# A nanobody against the Fe-S cluster assembly protein IscA

The target is the iron-binding protein IscA from Micrococcales: MLTVTDNAQAAVKGLTADQTLPESAGLRLSLADDPGKLEVAVVSQPQPTDQVVAGSDANVYVAEDCAEVLEDQTLDAGQTADGIGFSLVPQHAG

The starting nanobody, numbered sequentially along its chain, is: DVQLQASGGGSVQAGGSLRLSCVASQNILKLKWMGWYRQVPGSQRERVALIMGDLVTLAGSVEGRFTISRDNAKNSIYLQMNNLKPEDSAVYYCRAYKSGSYWGQGTQVTVSS

This is the structural model for those sequences.
């Protein structure tokens, strides 16, 4: 299962802090229209088939179409020149 | 529809190597991701290695021994299996994802001690 760092949990909470969003709002990872790429989006709720990432204080959702590809990955976040960015890091040294 | 043909299985001694190939019936650049699974009788299919763009995901049990690669010109992915162990014996299946999953027929790998 995808894991989420404390940095990424904080980033998601910041992105979903809008008072107009429900408590189920979170970050959703899914396959992009571009083959071989992921889409990252703020959503108000998960899709029925989404995986809800366990052990994350912030809501993180993984679409069924990429859940297995992300099984051995960790979602991280950090400051970049353009603001907060998300990245994937293998859970095991590869 | 995507049709997949896996090959390269066989019998080897422990410590040996094999290379599996999977050829797709359409341009693999249009597929979302591809990979290899394996199954021993009486168990569920187990993920071995997946490739999506530049992202590679390997099962912990094969990390450091197996490598997945892609050749776009040949519409193929490969699984290089080194330092094979008897527990690697299984039928290996190729899988591709587009709007749903497509599976190949499988190729038997047998590793004897």
């Amino acid at each position: 299962m995808l894991t989420v760092t404390d940095n990424a949990q904080a980033a998601v909470k910041g992105l979903t802090a809008d008072q107009t969003l429900p408590e189920s709002a979170g970050l959703r990872l899914s396959l992009a229209d571009d083959p071989g790429k992921l889409e990252v989006a703020v959503v108000s709720q998960p899709q029925p088939t989404d995986q809800v990432v366990a052990g994350s204080d912030a809501n993180v959702y993984v679409a069924e179409d990429c859940a297995e590809v992300l099984e051995d990955q960790t979602l991280d976040a950090g400051q970049t020149a353009d603001g907060i960015g998300f990245s994937l890091v293998p859970q095991h040294a590869g | 529809d995507v049709q997949l043909q896996a090959s390269g299985g066989g019998s080897v001694q422990a410590g040996g190597s094999l290379r599996l190939s999977c050829v797709a019936s359409q341009n693999i650049l249009k597929l979302k991701w591809m990979g290899w699974y394996r199954q021993v009788p009486g168990s569920q299919r187990e993920r071995v290695a997946l490739i999506m763009g530049d992202l590679v995901t390997l099962a912990g049990s094969v990390e450091g021994r197996f490598t997945i690669s892609r050749d776009n010109a040949k519409n193929s992915i490969y699984l290089q299996m080194n330092n094979l162990k008897p527990e690697d014996s299984a039928v290996y299946y190729c899988r591709a994802y587009k709007s749903g999953s497509y599976w190949g027929q499988g190729t038997q790998v047998t590793v004897s001690s």

Every structure and every effect on binding described here is a computed prediction, not a measurement.

## The CDRs around the target's Glu68 and Val69

The first design is K30L+W33F+R95Y. In CDR1, Lys30 grazes the target's Pro35, while Trp33 rests against target Leu31 and Val69 and hydrogen-bonds to the backbone of Asp65. Arg95, in CDR3, forms a salt bridge with target Glu68. Predicted binding is much weaker than for the starting baseline, with no reliable pose. Phenylalanine lacks the indole NH and tyrosine the positive charge, but the blame cannot be divided among simultaneous mutations.

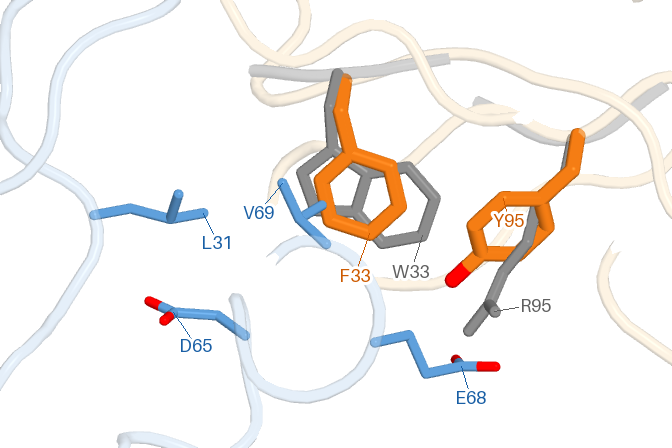
W33F and R95Y laid onto the baseline pose near target Leu31, Asp65, Glu68 and Val69, with old side chains gray, new ones orange and target residues blue. Only one of the repeated predictions is pictured each time, with dashes for its possible hydrogen bonds; some don't hold up in repeat predictions, and the text doesn't count them.

T57V changes a CDR2 threonine that hydrogen-bonds to the backbone of target Val69 and leans on Asp72. It is predicted to impair binding severely, and the docking becomes uncertain. Valine has nearly the same shape, so the missing hydroxyl is the likely cause.

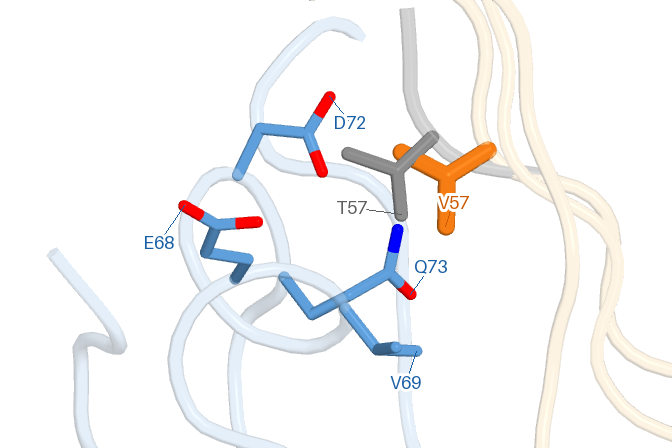
T57V beside target Glu68, Val69, Asp72 and Gln73.

K30Q+L55V+Y97E alters Lys30 again, along with CDR2's Leu55, which touches target Val69 and Gln73, and CDR3's Tyr97, which covers target Leu31 and Asp65. This design is predicted to bind far more weakly and has no dependable pose. A glutamate near the target's Asp65 could be repelled, and valine has less reach than leucine, though neither effect is isolated.

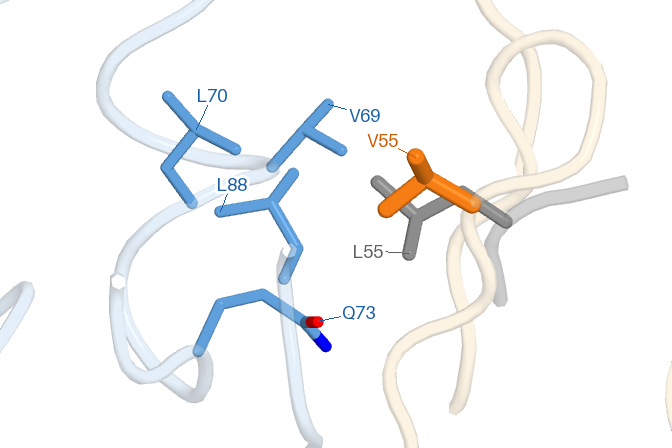
L55V with target Val69, Leu70, Gln73 and Leu88.

L55A alone trims the leucine lying against target Val69 and Gln73. Predicted binding falls sharply, and the nanobody cannot be placed with confidence. A methyl group probably leaves this largely greasy patch uncovered.

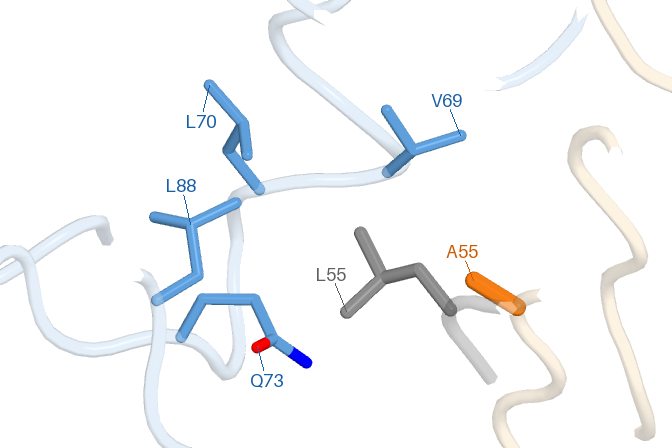
L55A with target Val69, Leu70, Gln73 and Leu88.

Next door, V56T replaces a valine that only brushes target Gln73. Predicted binding is essentially unchanged, so the baseline stays. The backbone of Thr56 hydrogen-bonds to Gln73, and framework Glu63 gains a hydrogen bond to target His92. Evidently an added hydrogen bond need not bring a predicted gain.

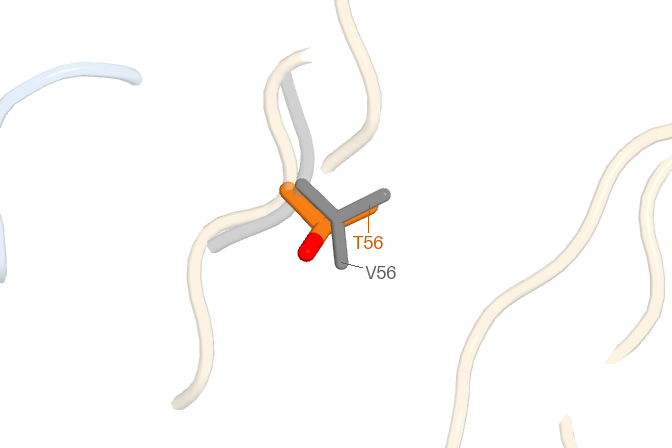
V56T, with no target residue close enough to be drawn.

In L29I+L50E+Y97H, Leu29 of CDR1 skims target Pro35, Leu50 of CDR2 sits on target Glu68 and Val69, and Tyr97 covers target Leu31 and Asp65. The combination is predicted to impair binding greatly, leaving no trustworthy pose. A carboxylate pressed against the target's Glu68 is an obvious suspect, but the other mutations may contribute.

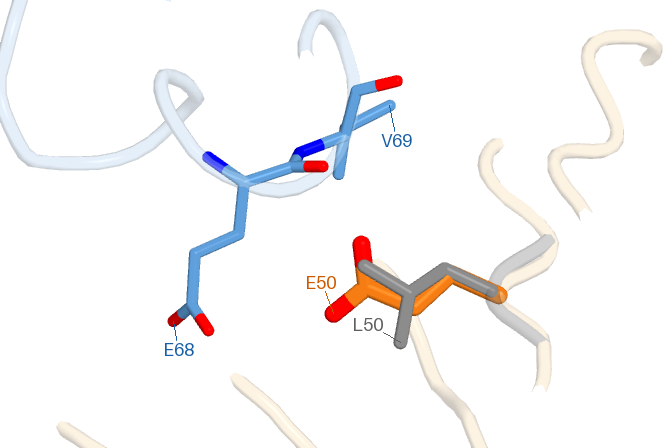
L50E laid onto the baseline pose beside target Glu68 and Val69.

G53D adds a side chain where CDR2 passes lightly by target Gly36. Predicted binding is plainly weaker, and the pose is uncertain. So faint a contact explains little, although the loop may need glycine's small size or backbone freedom.

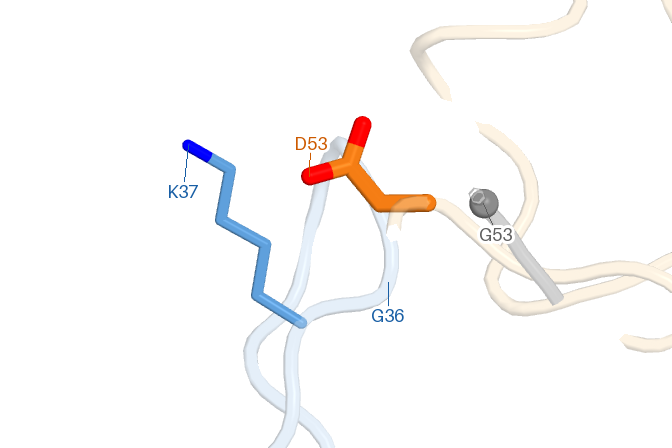
G53D near target Gly36 and Lys37.

## The end of the target's helix

T57R puts a long cation in place of the threonine that meets the target's Val69 backbone and Asp72. The design is predicted to bind more weakly, without a settled pose. Although the nearby acids offer complementary charge, arginine probably cannot reproduce the short hydrogen bond to the backbone.

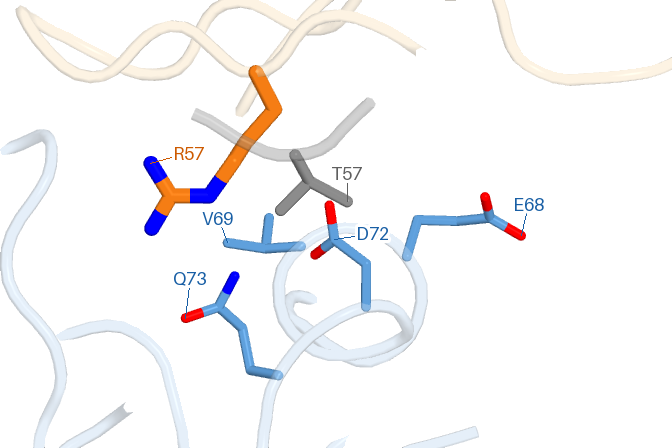
T57R among target Glu68, Val69, Asp72 and Gln73.

T57A instead shrinks the threonine at target Val69 and Asp72. Predicted binding is far weaker, again with unreliable docking. Alanine should fit easily, which points once more to the lost hydroxyl.

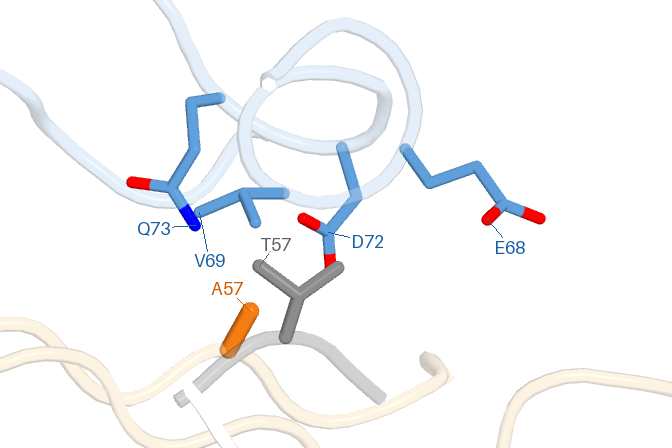
T57A next to target Glu68, Val69, Asp72 and Gln73.

R95F swaps the arginine paired with target Glu68 for an aromatic ring. It is predicted to impair binding heavily, and no convincing complex emerges. The acid presumably needs its positive partner, which suggests that R95Y could have been enough to account for the first design's result.

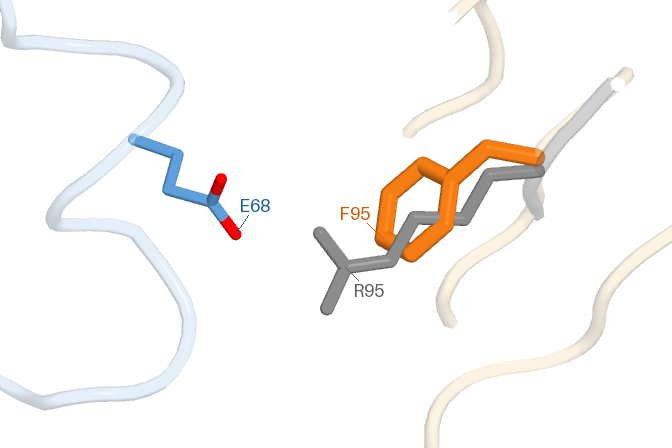
R95F laid onto the baseline pose opposite target Glu68.

T57H offers an imidazole where threonine contacts the target's Val69 backbone and Asp72. This design is predicted to bind much more weakly, with its placement in doubt. Histidine can donate a hydrogen bond, but its ring probably has the wrong size and geometry here.

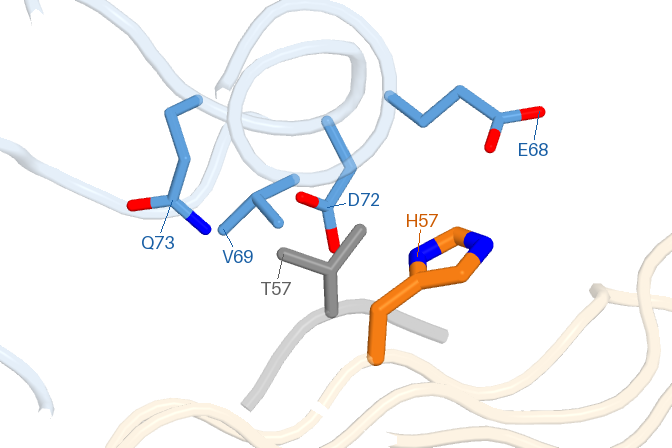
T57H facing target Glu68, Val69, Asp72 and Gln73.

T57S removes just a methyl from the same threonine, beside target Val69 and Asp72. Predicted binding is stronger, and this becomes the baseline. Ser57 keeps the hydrogen bond to the Val69 backbone, nestles against that residue and also hydrogen-bonds to Asp72. In CDR1, Lys32 gains a backbone-to-backbone hydrogen bond with target Gly36. The series suggests that the site wants a small hydroxyl side chain, and that without the methyl it can serve both partners.

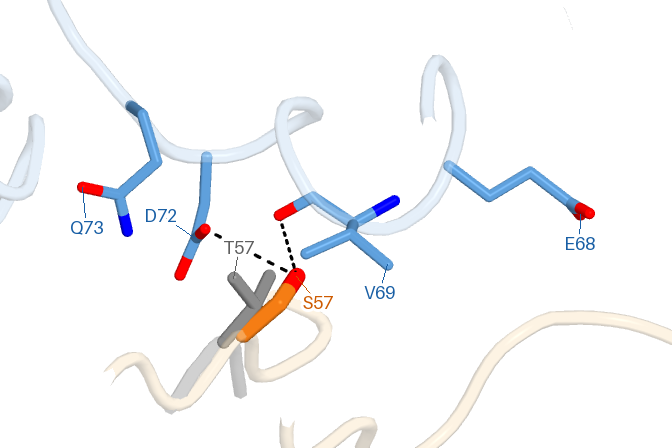
T57S with target Glu68, Val69, Asp72 and Gln73.

## The target's Pro35 loop and the adjoining surface

L29I+L31G+G53N changes binder residues with only glancing contacts: Leu29 to target Pro35, Leu31 to Pro35 and Gly36, and Gly53 to Gly36. Against the T57S baseline, predicted binding drops steeply and the pose is unresolved. The contacts do not explain this. Altered loop shape might, and G53D has already hinted that position 53 prefers glycine.

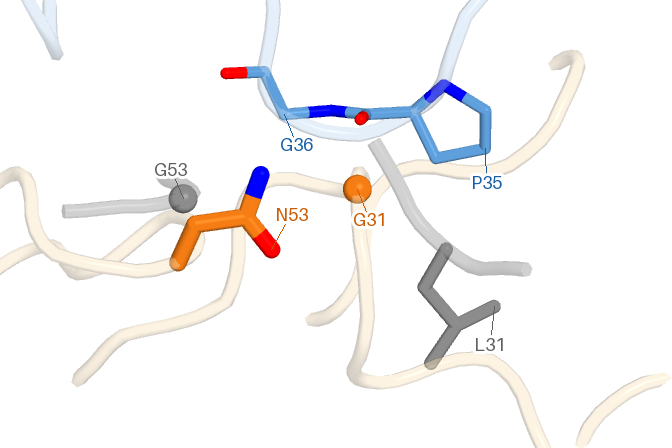
L31G and G53N laid onto the baseline pose near target Pro35 and Gly36.

L50R replaces the leucine resting on target Glu68 and Val69. It is predicted to weaken binding drastically, with no credible docking. Both charges have now appeared here in designs that fare badly, so a compact nonpolar contact probably matters more than pairing with the acid.

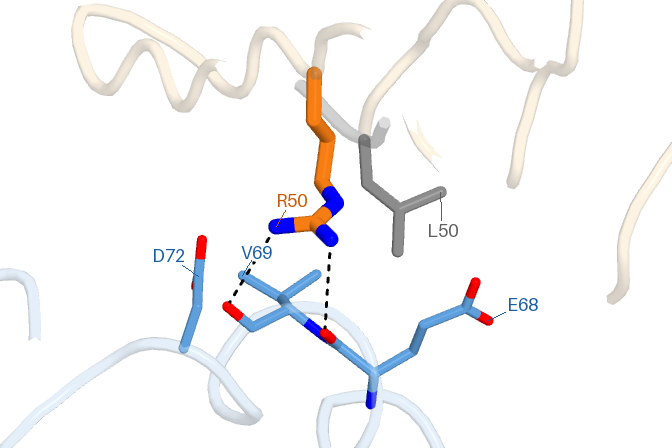
L50R against target Glu68, Val69 and Asp72.

K32H changes a CDR1 lysine that lies along target Leu31 and hydrogen-bonds to the backbone at Ala32 and Gly36. The mutation is predicted to improve binding and joins T57S in the baseline. His32 touches target Leu31 and Pro35 and hydrogen-bonds to the Gly36 backbone, while the Ala32 bond and the contact between binder Trp33 and target Leu31 disappear. A flat ring may suit the leucine and proline surface better than a flexible chain.

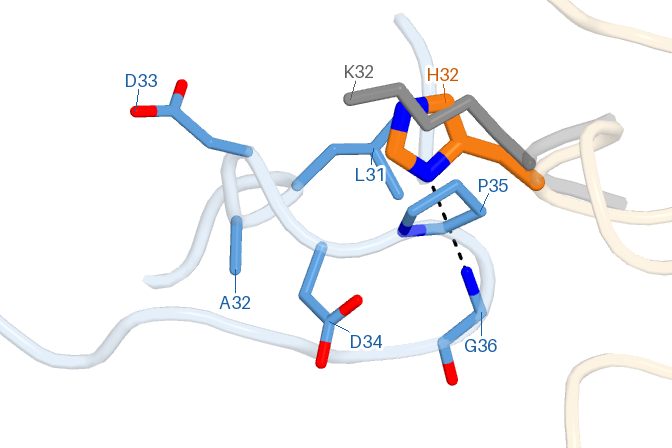
K32H beside target Leu31 and the Ala32 to Gly36 loop.

## The rim of the interface

L31I+V56G+L58Y involves binder Leu31, which grazes target Pro35 and Gly36, and CDR2's Val56 and Leu58, whose backbones hydrogen-bond in this baseline to target Gln73 and Asp72, respectively. The design is predicted to bind more tightly, and all three mutations are carried forward. Ile31 remains peripheral, Gly56 merely brushes Asp72 and Gln73, and Tyr58 keeps the backbone bond. Trp33 regains target Leu31, while His32 loses its bond to Gly36. These contacts give no clear reason for the gain; the loops may simply settle better, and no single mutation can take the credit.

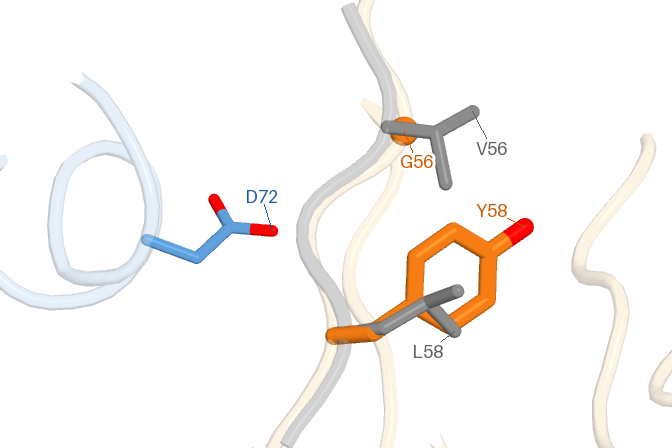
V56G and L58Y near target Asp72.

Y58F removes the hydroxyl from the new tyrosine, whose backbone bonds to target Asp72. Predicted binding holds about level, and Tyr58 stays. Phe58 makes the same main-chain bond, so the hydroxyl appears dispensable.

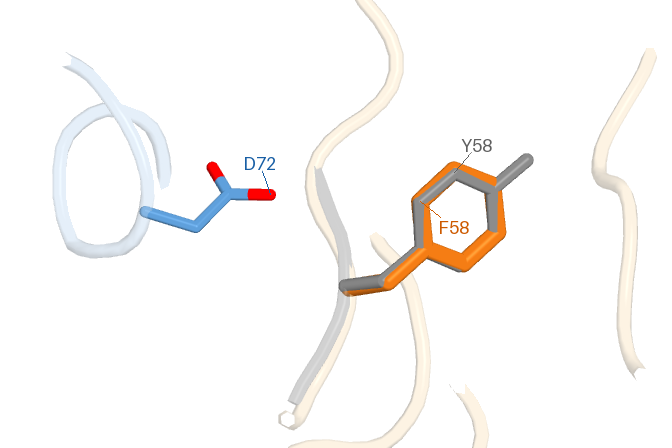
Y58F near target Asp72.

K30T shortens the lysine that skims target Pro35. There is little change in predicted binding, and the baseline keeps Lys30. Threonine makes an equally faint contact, suggesting that the earlier designs mutated here suffered mainly from their other changes.

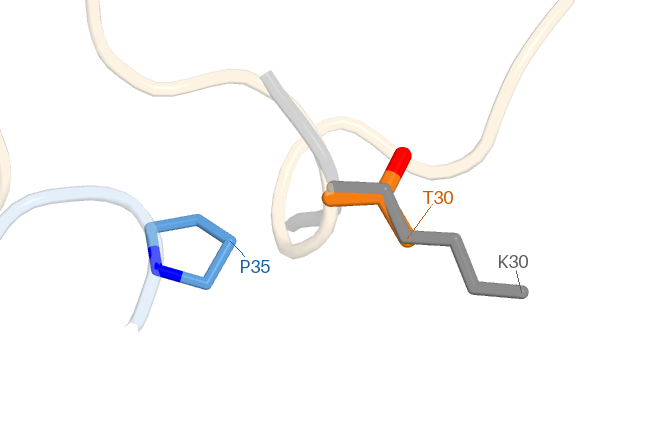
K30T beside target Pro35.

G100R alters a CDR3 glycine with no consistent target contact. The design is predicted to bind about as well as the baseline and is not kept. His32 picks up a backbone-to-backbone hydrogen bond with target Gly36, but Arg100 finds no steady partner, so its charge probably goes unused.

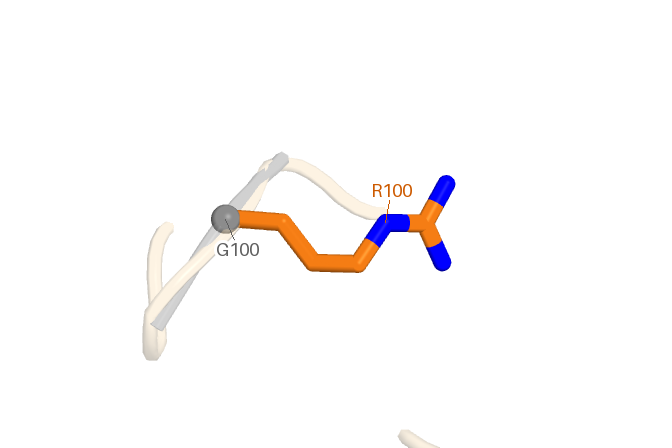
G100R, with no target residue near enough to be drawn.

## What this target wants

The best design carries L31I+K32H+V56G+T57S+L58Y. It has a confidently modelled interface and is predicted to bind far more tightly than the starting nanobody.

Its sequence is: DVQLQASGGGSVQAGGSLRLSCVASQNILKIHWMGWYRQVPGSQRERVALIMGDLGSYAGSVEGRFTISRDNAKNSIYLQMNNLKPEDSAVYYCRAYKSGSYWGQGTQVTVSS

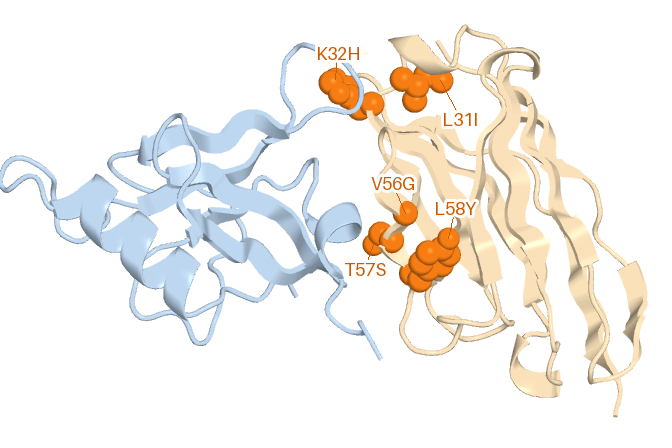
The final complex, with the target pale blue, the binder pale orange and side chains that differ from the start as orange spheres.

The predictions favor a nonpolar cover over the target's Val69, supplied by binder Trp33, Leu50, Met52 and Leu55, with Trp33, His32 and Tyr97 extending it over target Leu31. Around it they favor closely placed polar partners: Arg95 and framework Tyr37 for target Glu68, and a small hydroxyl at binder position 57, preferably serine, for the target's Val69 backbone and Asp72. Histidine is preferred to lysine at position 32, beside target Pro35. Met52 and Tyr37 are never mutated, and Trp33 and Tyr97 only in combinations, so their roles are inferred mainly from contacts.

The predictions argue against removing the charge of Arg95, charging position 50, trimming Leu55, replacing Gly53, or putting anything bulky or lacking a hydroxyl at 57. Binder positions 30 and 100 and the hydroxyl of Tyr58 appear to leave room for change. Although this face of IscA is acidic, added arginines bring no predicted gain at the positions tried; fit and hydrogen-bond geometry seem to count for more.